Shaping a minibinder for a KTSC domain protein

The starting design is a helical minibinder of 88 residues, set against a KTSC domain-containing protein from Pseudomonadota. Every structure and every effect on binding described here is a computer prediction, not a measurement.

The target sequence: MAYVQSSALEQVSYDEREHVLRAKFRESGRTYAYHHVPQELYDGLILADSLGAYFNAHIRDHFEYEEVAN

The starting binder: SEKELKEAQNRLLTRAVQILKNIVKELSGVPESEFVRRVRNEVREVAKEDPEVARALRKLSDKEIRDIRKNPKLIPPILRGIIKEMAQ

Folding the sequences together gives this model.
Amino acid sequence: MAYVQSSALEQVSYDEREHVLRAKFRESGRTYAYHHVPQELYDGLILADSLGAYFNAHIRDHFEYEEVAN
Amino acid sequence: SEKELKEAQNRLLTRAVQILKNIVKELSGVPESEFVRRVRNEVREVAKEDPEVARALRKLSDKEIRDIRKNPKLIPPILRGIIKEMAQ
């Protein structure tokens, strides 16, 4: 069986003041900053059974983003 | 640095939320009168492998534990507040 080693997210963080979610992706090692992400979506993400599935469903294609340094 | 501290707080928050969510799930069948006691027992077990999370979870009040049972969506905001206070 191929492991889903590519659980999409290696690390997440959230800036409460700026409403920016930073996501580091396991496969690429790259970090993206997602803008205008409401606090409740970050709370839902860290409460989810699968962080990657939650991110893909509610965040990935719903907010402006750019690559940032890590 | 401030960036490193914020990242550490976010990692702690994520771990703590996941651990508490799982405790609440495992204890879903426990009578209401025993729930708080049973959660506190599980937190003592957490301390053996993740003392930092256990320290945060010990700061939950009995009322917060009962509220979380009724509405697990309260877990992130409650733990966020606790972790921020711990960092003062």

The binder meets the target with helices 1 and 5. Its L13, T14, V17, I75 and P76 gather around a hydrophobic patch on a target helix, formed by I46 and L47. Polar contacts surround this patch. On helix 1, N10 hydrogen-bonds to the target's Y42 and the backbone of its Y14, while Q18, K21 and K25 reach the stretch from target I46 to D49. On helix 5, R80 forms salt bridges with target E16 and D43, and K84 also pairs with target E16.

Each round applies one or more mutations to the incumbent, the best design so far. Mutations are always in the binder, and target residues are identified as such.

1. What does K21F do on helix 1? The mutant is far less likely to bind, by the model. K21 lies against target L47, hydrogen-bonds to the backbone of target L47 and A48, and forms a salt bridge with target D49. Phenylalanine offers a hydrophobic surface but neither a charge nor a side-chain donor. The mutant cannot be placed reliably, which suggests that the lysine's polar tip matters.

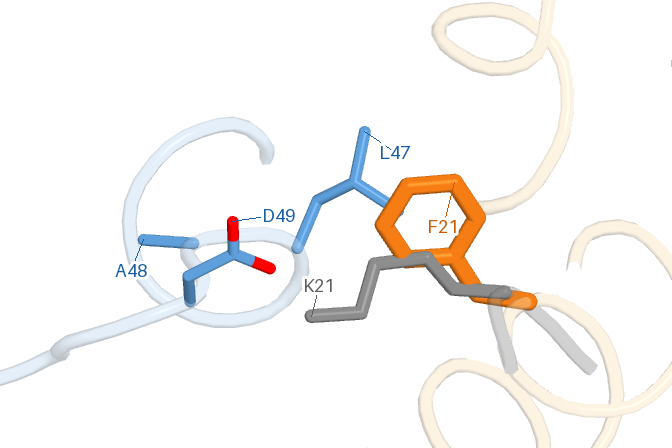
K21F beside target L47, A48 and D49, with the old side chain gray, the new one orange and the target's residues blue. Dashes in these pictures mark polar contacts in a single prediction; the text counts only contacts that most of the models share.

2. How does helix 5 respond to I75V, P76I and K84R? The combination scores far below the incumbent. I75 rests on target L47, P76 fits against target D43, I46 and L47, and K84 pairs with target E16. Arginine keeps the charge, but valine is shorter than I75 and isoleucine is bulkier than P76. A poorer fit is plausible, though with no dependable pose the cause stays open.

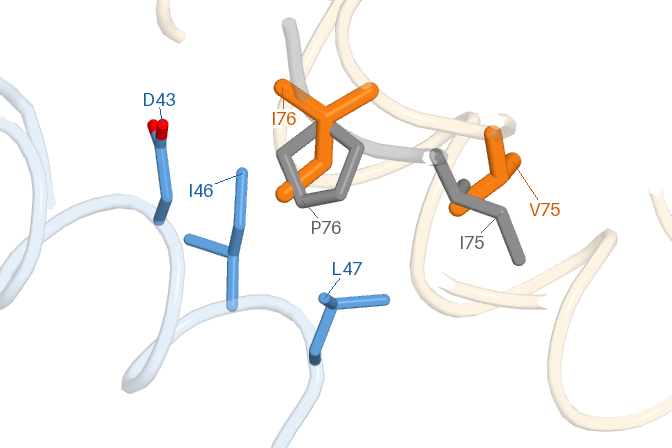
P76I and I75V near target D43, I46 and L47.

3. What about N10I, earlier on helix 1? It makes a much poorer predicted binder. Isoleucine still touches target S13, but it cannot reproduce the asparagine's hydrogen bonds to target Y42 and the backbone of target Y14. The binder's T14 also loses contact with target I46. This position appears to need polar interactions as well as shape.

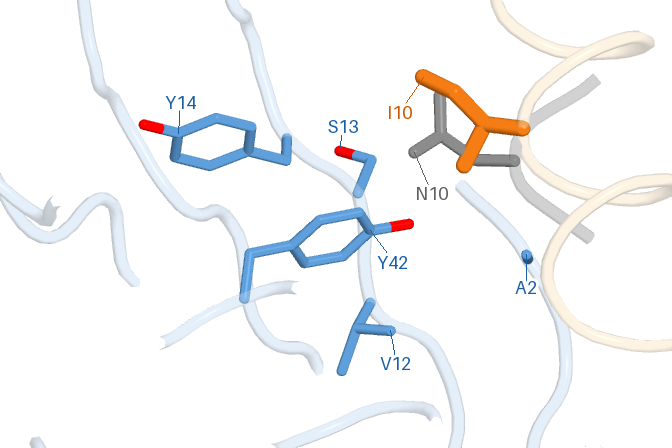
N10I with target V12, S13, Y14 and Y42.

4. Where does R80G leave the design? Far below the incumbent. R80 reaches from helix 5 to the target's acidic E16 and D43 and lies along target Q39. Glycine removes that whole side chain, and the model no longer settles on a complex. The lost salt bridges are a likely reason, although glycine may also loosen the helix.

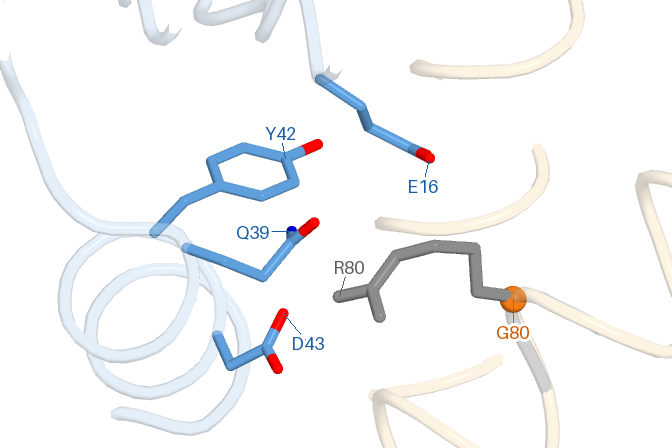
R80G laid onto the incumbent's pose, with target E16, Q39, Y42 and D43.

5. What comes of L13H, P77E and K84N together? Binding becomes much less likely, by the model. Where leucine sat against target I46, the more polar histidine only grazes target Y42, D43 and I46. P77 had a marginal contact with target D43, E77 has no lasting one, and N84 gives up the salt bridge to target E16. The binder's T14 gains a hydrogen bond to target Y42, but N10 and Q18 lose their bonds to the target backbone. The damage is spread too widely to pin on one mutation.

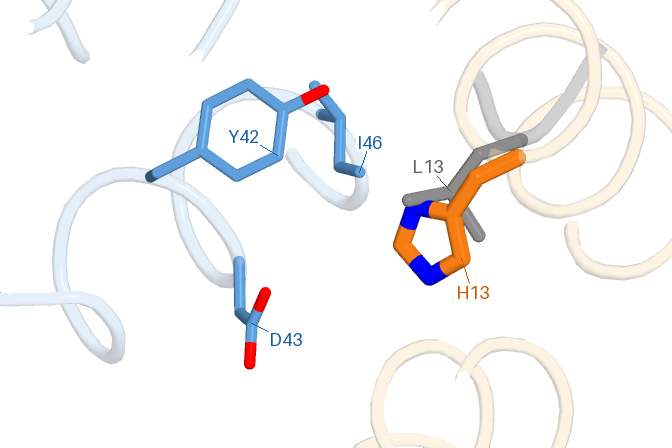
L13H next to target Y42, D43 and I46.

6. How does N10R fare? It scores above the starting design and becomes the incumbent. Arginine gives up the asparagine's hydrogen bonds, but stretches along target S13, Y14 and D15 and forms a salt bridge with that aspartate. Its neighbors adjust: E7 hydrogen-bonds to target S13, T14 bonds to the backbone of target V12, and L13 moves from target I46 to Y42. K21 loses its bond to the backbone of target L47. Unlike isoleucine, arginine seems to replace the old polar contacts with useful new ones.

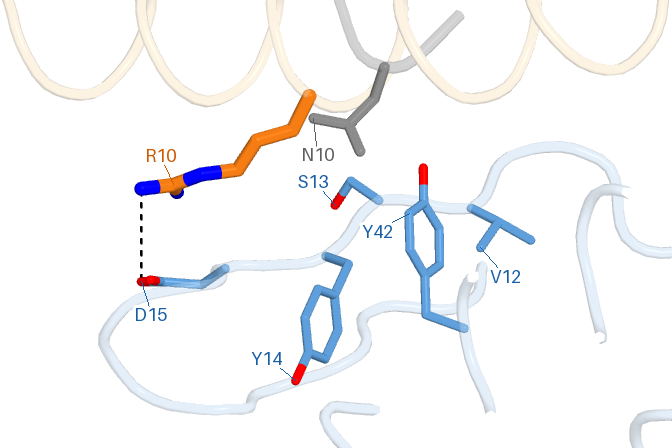
N10R among target V12, S13, Y14, D15 and Y42.

7. With R10 in place, what is the effect of E7Q? The result is a far poorer predicted binder. In this incumbent, E7 hydrogen-bonds to target S13 and lies against target R22, making a salt bridge. Glutamine is about the same size but neutral, and it holds no persistent contact with the target. The negative charge probably secures this end of helix 1.

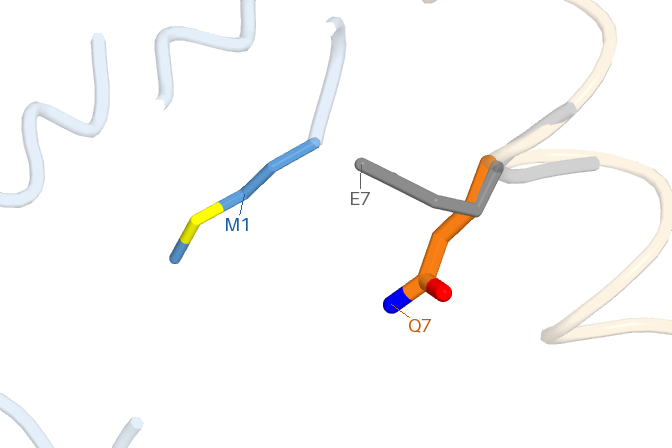
E7Q with target M1, the old binder laid onto the new pose.

8. What happens with R10N, T14I and V17T? The design is more likely to bind, by the model, and all three mutations carry forward. The restored N10 trades the salt bridge with target D15 for hydrogen bonds to target Y42 and the backbone of target V12. I14 gives up threonine's bonds to those same residues and presents a fully hydrophobic side chain to target I46. T17 touches target I46 and L47, as valine did. L13 returns to target I46 and K21 regains the backbone of target L47, while E7 loses its links to target S13 and R22. Better burial of the hydrophobic patch could explain the gain, but this round cannot separate the mutations.

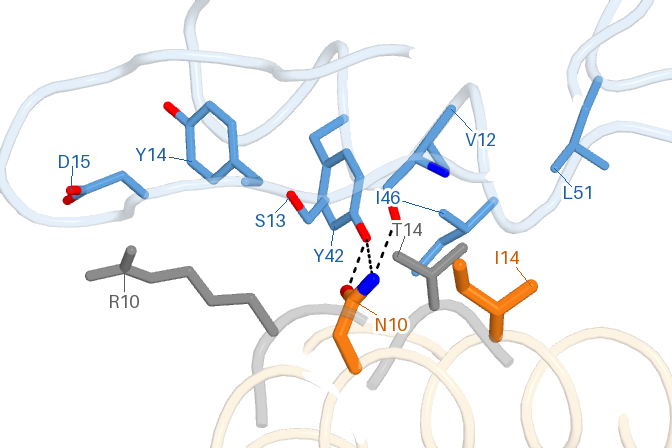
R10N and T14I with target V12, S13, Y14, D15, Y42, I46 and L51.

9. How do T17V, Q18N and R80N compare? They score far below the new incumbent, and the pose is uncertain. Valine restores the starting residue beside target I46 and L47. N18 is shorter than the glutamine that reached the backbone of target I46 and A48, and N80 lacks the length and charge that served target E16 and D43. The change at 80 echoes round 4, though it may not be the only cause.

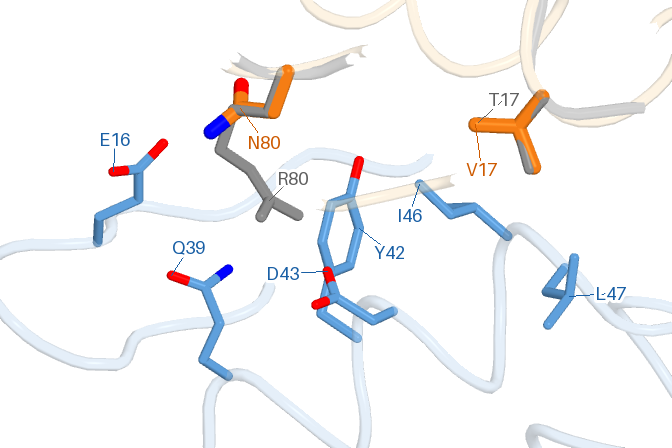
R80N and T17V laid onto the incumbent's pose, with target E16, Q39, Y42, D43, I46 and L47.

10. What follows from K6E, I14V and P76V? This is a poorer predicted binder, though the drop is smaller than in the earlier losses. Neither lysine nor glutamate at 6 has a stable partner on the target. The smaller V14 keeps target I46 and also touches target A2. V76 keeps target D43 and I46 but loses the proline's contact with L47. Thinner coverage of the patch may be the cost.

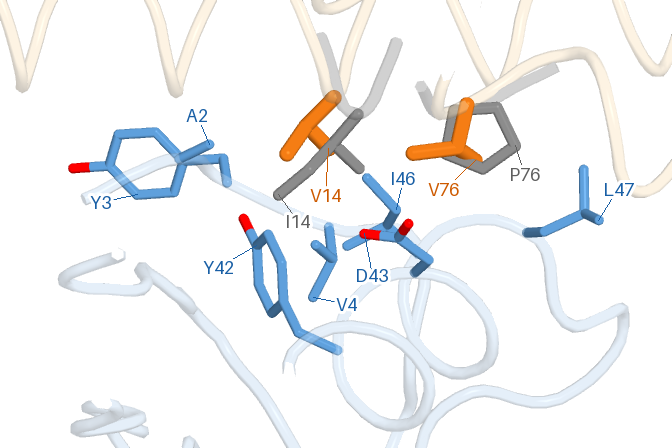
P76V and I14V with target A2, Y42, D43, I46 and L47.

11. What does I14T show on its own? Binding is far less likely, by the model. Threonine still touches target I46, N10 moves its backbone bond from target V12 to Y14, and R80 picks up target Q39. These small shifts do little to explain so large a fall. A reasonable inference is that isoleucine's larger, nonpolar surface suits target I46 better, which supports a role for T14I in round 8.

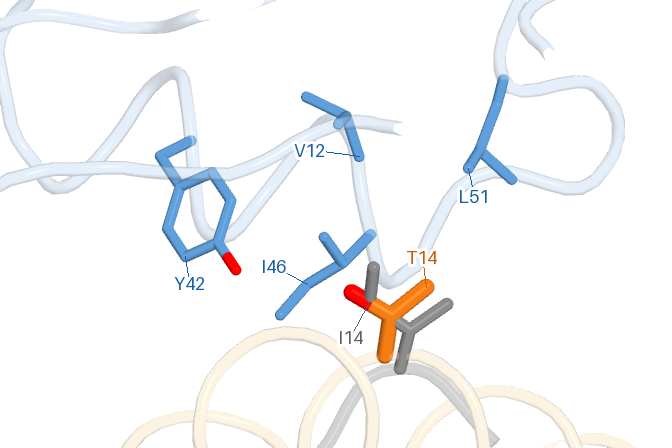
I14T beside target V12, Y42, I46 and L51.

12. What is the outcome of K21R, K73A and P76R? The variant lands far below the incumbent, with no trustworthy placement on the target. R21 keeps the charge that pairs with target D49, but its broader tip may not fit the nearby backbone as lysine does. K73 only brushed target L47. R76 puts a long, charged side chain where compact proline met target D43, I46 and L47, so crowding is another possibility.

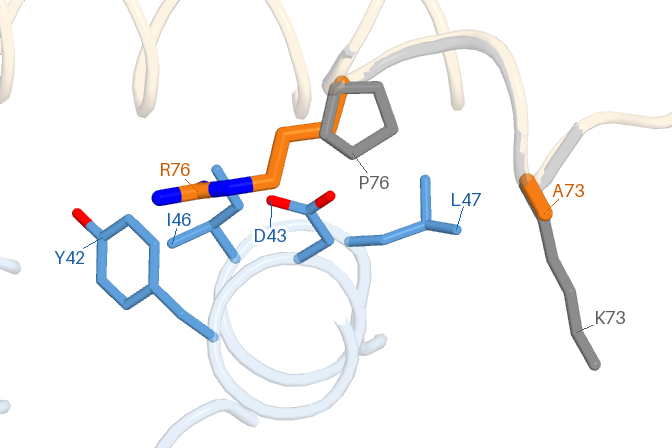
P76R and K73A laid onto the incumbent's pose, with target Y42, D43, I46 and L47.

13. And Q18F, K21D and R80G? Together they give a much poorer predicted binder whose pose is unresolved. F18 cannot make glutamine's hydrogen bonds to the target backbone, D21 would bring a negative charge toward target D49, and G80 removes the salt bridges to target E16 and D43. R80G was already costly alone, so little can be concluded about the other two.

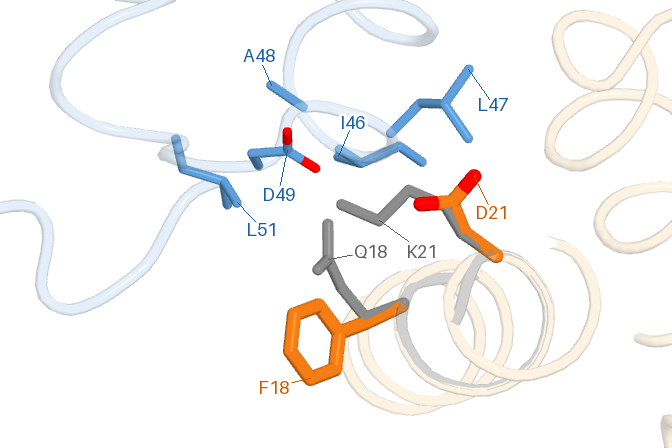
Q18F and K21D laid onto the incumbent's pose, with target I46, L47, A48, D49 and L51.

14. How does the design take L13F, I75M and P76S? It scores far below the incumbent. F13 keeps target I46 and adds Y42, and M75 stays against target L47. The small, polar S76 retains target D43 but loses I46 and L47. The binder's I14 gains target V4 and R80 gains target Q39, while N10 loses target V12 and S13, and Q18 loses target A48. The new contacts apparently do not make up for the exposed patch and the broken hydrogen bonds.

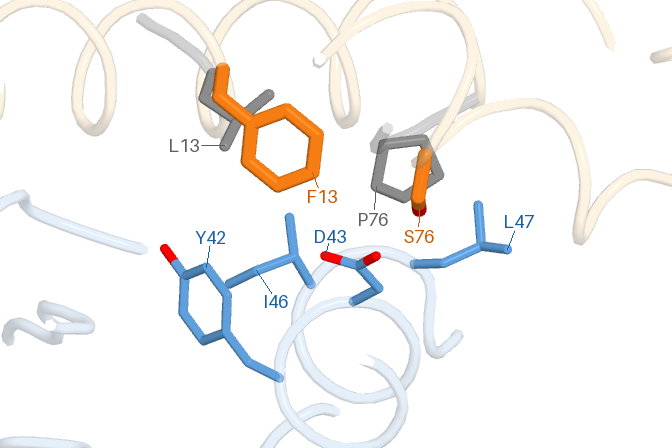
P76S and L13F near target Y42, D43, I46 and L47.

15. What do I14L, Q18R and K84H bring? By the model, the binder is much less likely to bind, and its pose shifts. L14 touches target L47 as well as I46. R18 keeps the backbone bond to target A48 but not to I46, and H84 drops the salt bridge with target E16. N10 loses its bond to target V12, K21 its bond to target A48, and K25 its pairing with target D49. The shift seems to disturb the polar rim as a whole.

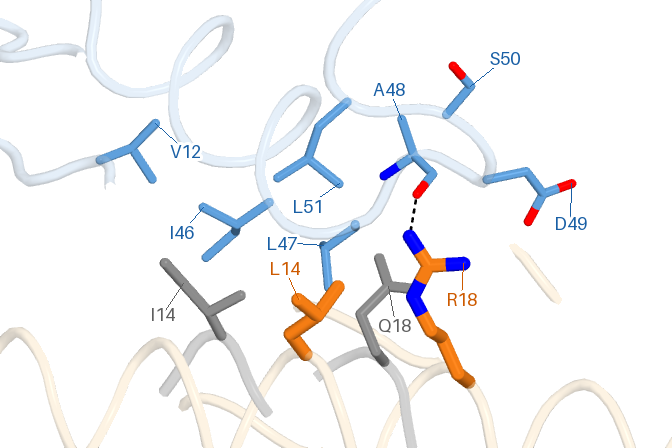
Q18R and I14L with target V12, I46, L47, A48, D49, S50 and L51.

16. Where do N10V, P72V and R80E lead? To a far poorer predicted binder, which the model cannot position with any certainty. V10 has no polar group for target Y42 or the backbone of target V12, and P72 had only a glancing contact with target L47. E80 would face the target's E16 and D43 with a like charge. The changes at 10 and 80 both fit the lessons of rounds 3 and 4.

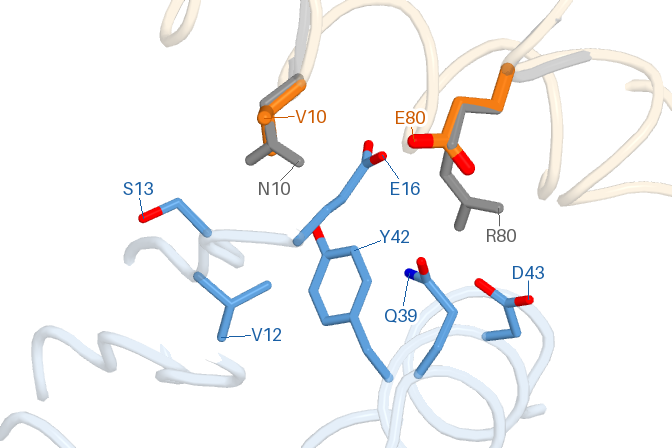
N10V and R80E laid onto the incumbent's pose, with target V12, S13, E16, Q39, Y42 and D43.

17. What does T17V do alone? It scores about level with the incumbent, which stays in place. Threonine and valine have nearly the same branched shape, and both rest against target I46 and L47. The hydroxyl seems to matter little here, so position 17 is an unlikely source of either the gain in round 8 or the loss in round 9.

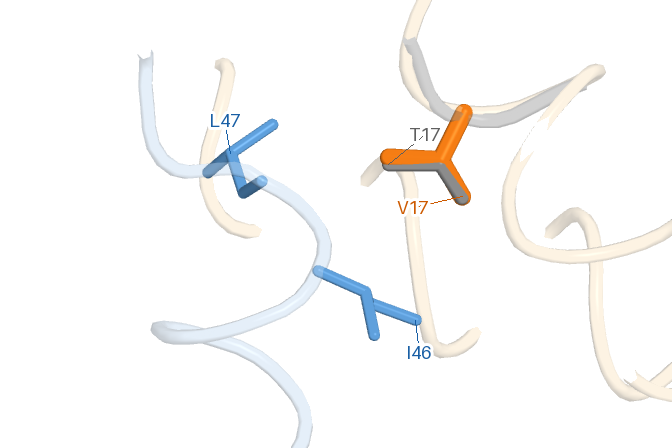
T17V against target I46 and L47.

18. What about K3R, N10D and T17V together? The design scores above the incumbent and replaces it. K3 had no regular partner, whereas R3 hydrogen-bonds to the backbone of target N70 and lies against target R22, despite their like charges. D10 keeps target S13 and Y42 and moves its backbone bond from target V12 to Y14. V17 keeps the same contacts as threonine. The binder's K6 now bonds to the backbone of target Y14 and pairs with target E16, while R80 loses E16 and gains target Q39. Since T17V was neutral alone, the gain probably comes from K3R, N10D or both.

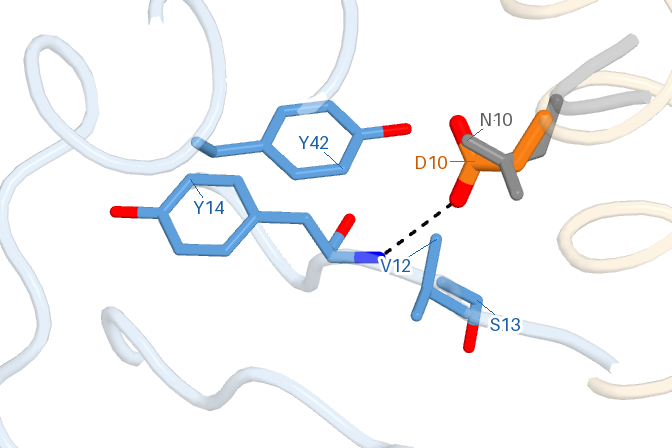
N10D with target V12, S13, Y14 and Y42.

The round 18 design is the best overall, a far better predicted binder than the start, with a confidently modelled interface. Its net changes are K3R, N10D and T14I.

The final binder: SERELKEAQDRLLIRAVQILKNIVKELSGVPESEFVRRVRNEVREVAKEDPEVARALRKLSDKEIRDIRKNPKLIPPILRGIIKEMAQ

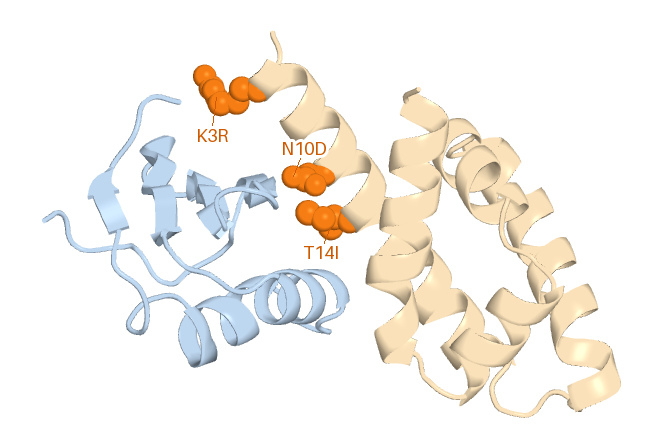
The final complex, with the target pale blue, the binder pale orange and side chains that differ from the start as orange spheres.

The predictions favor a binder that covers the target's I46 and L47 with closely fitting side chains, here L13, I14, V17, I75 and P76. Isoleucine is strongly preferred to threonine at 14, while 17 accepts valine or threonine. Every variant that replaced P76 scored lower, although each carried other mutations too.

Around that patch, the predictions favor matched polar groups. Position 10 does well with aspartate or asparagine near target Y42 and the strand backbone, or with arginine reaching target D15. Q18 and K21 supply donors to the target backbone from I46 to A48. Positive side chains meet the target's acids: K21 and K25 at D49, R80 at D43, and K6 and K84 at E16. R3 extends the interface to target N70, though its own contribution is untested. The clearest things to avoid are a hydrophobic residue at 10 or 21, the loss of arginine at 80 and, at least alongside R10, the loss of the negative charge at 7.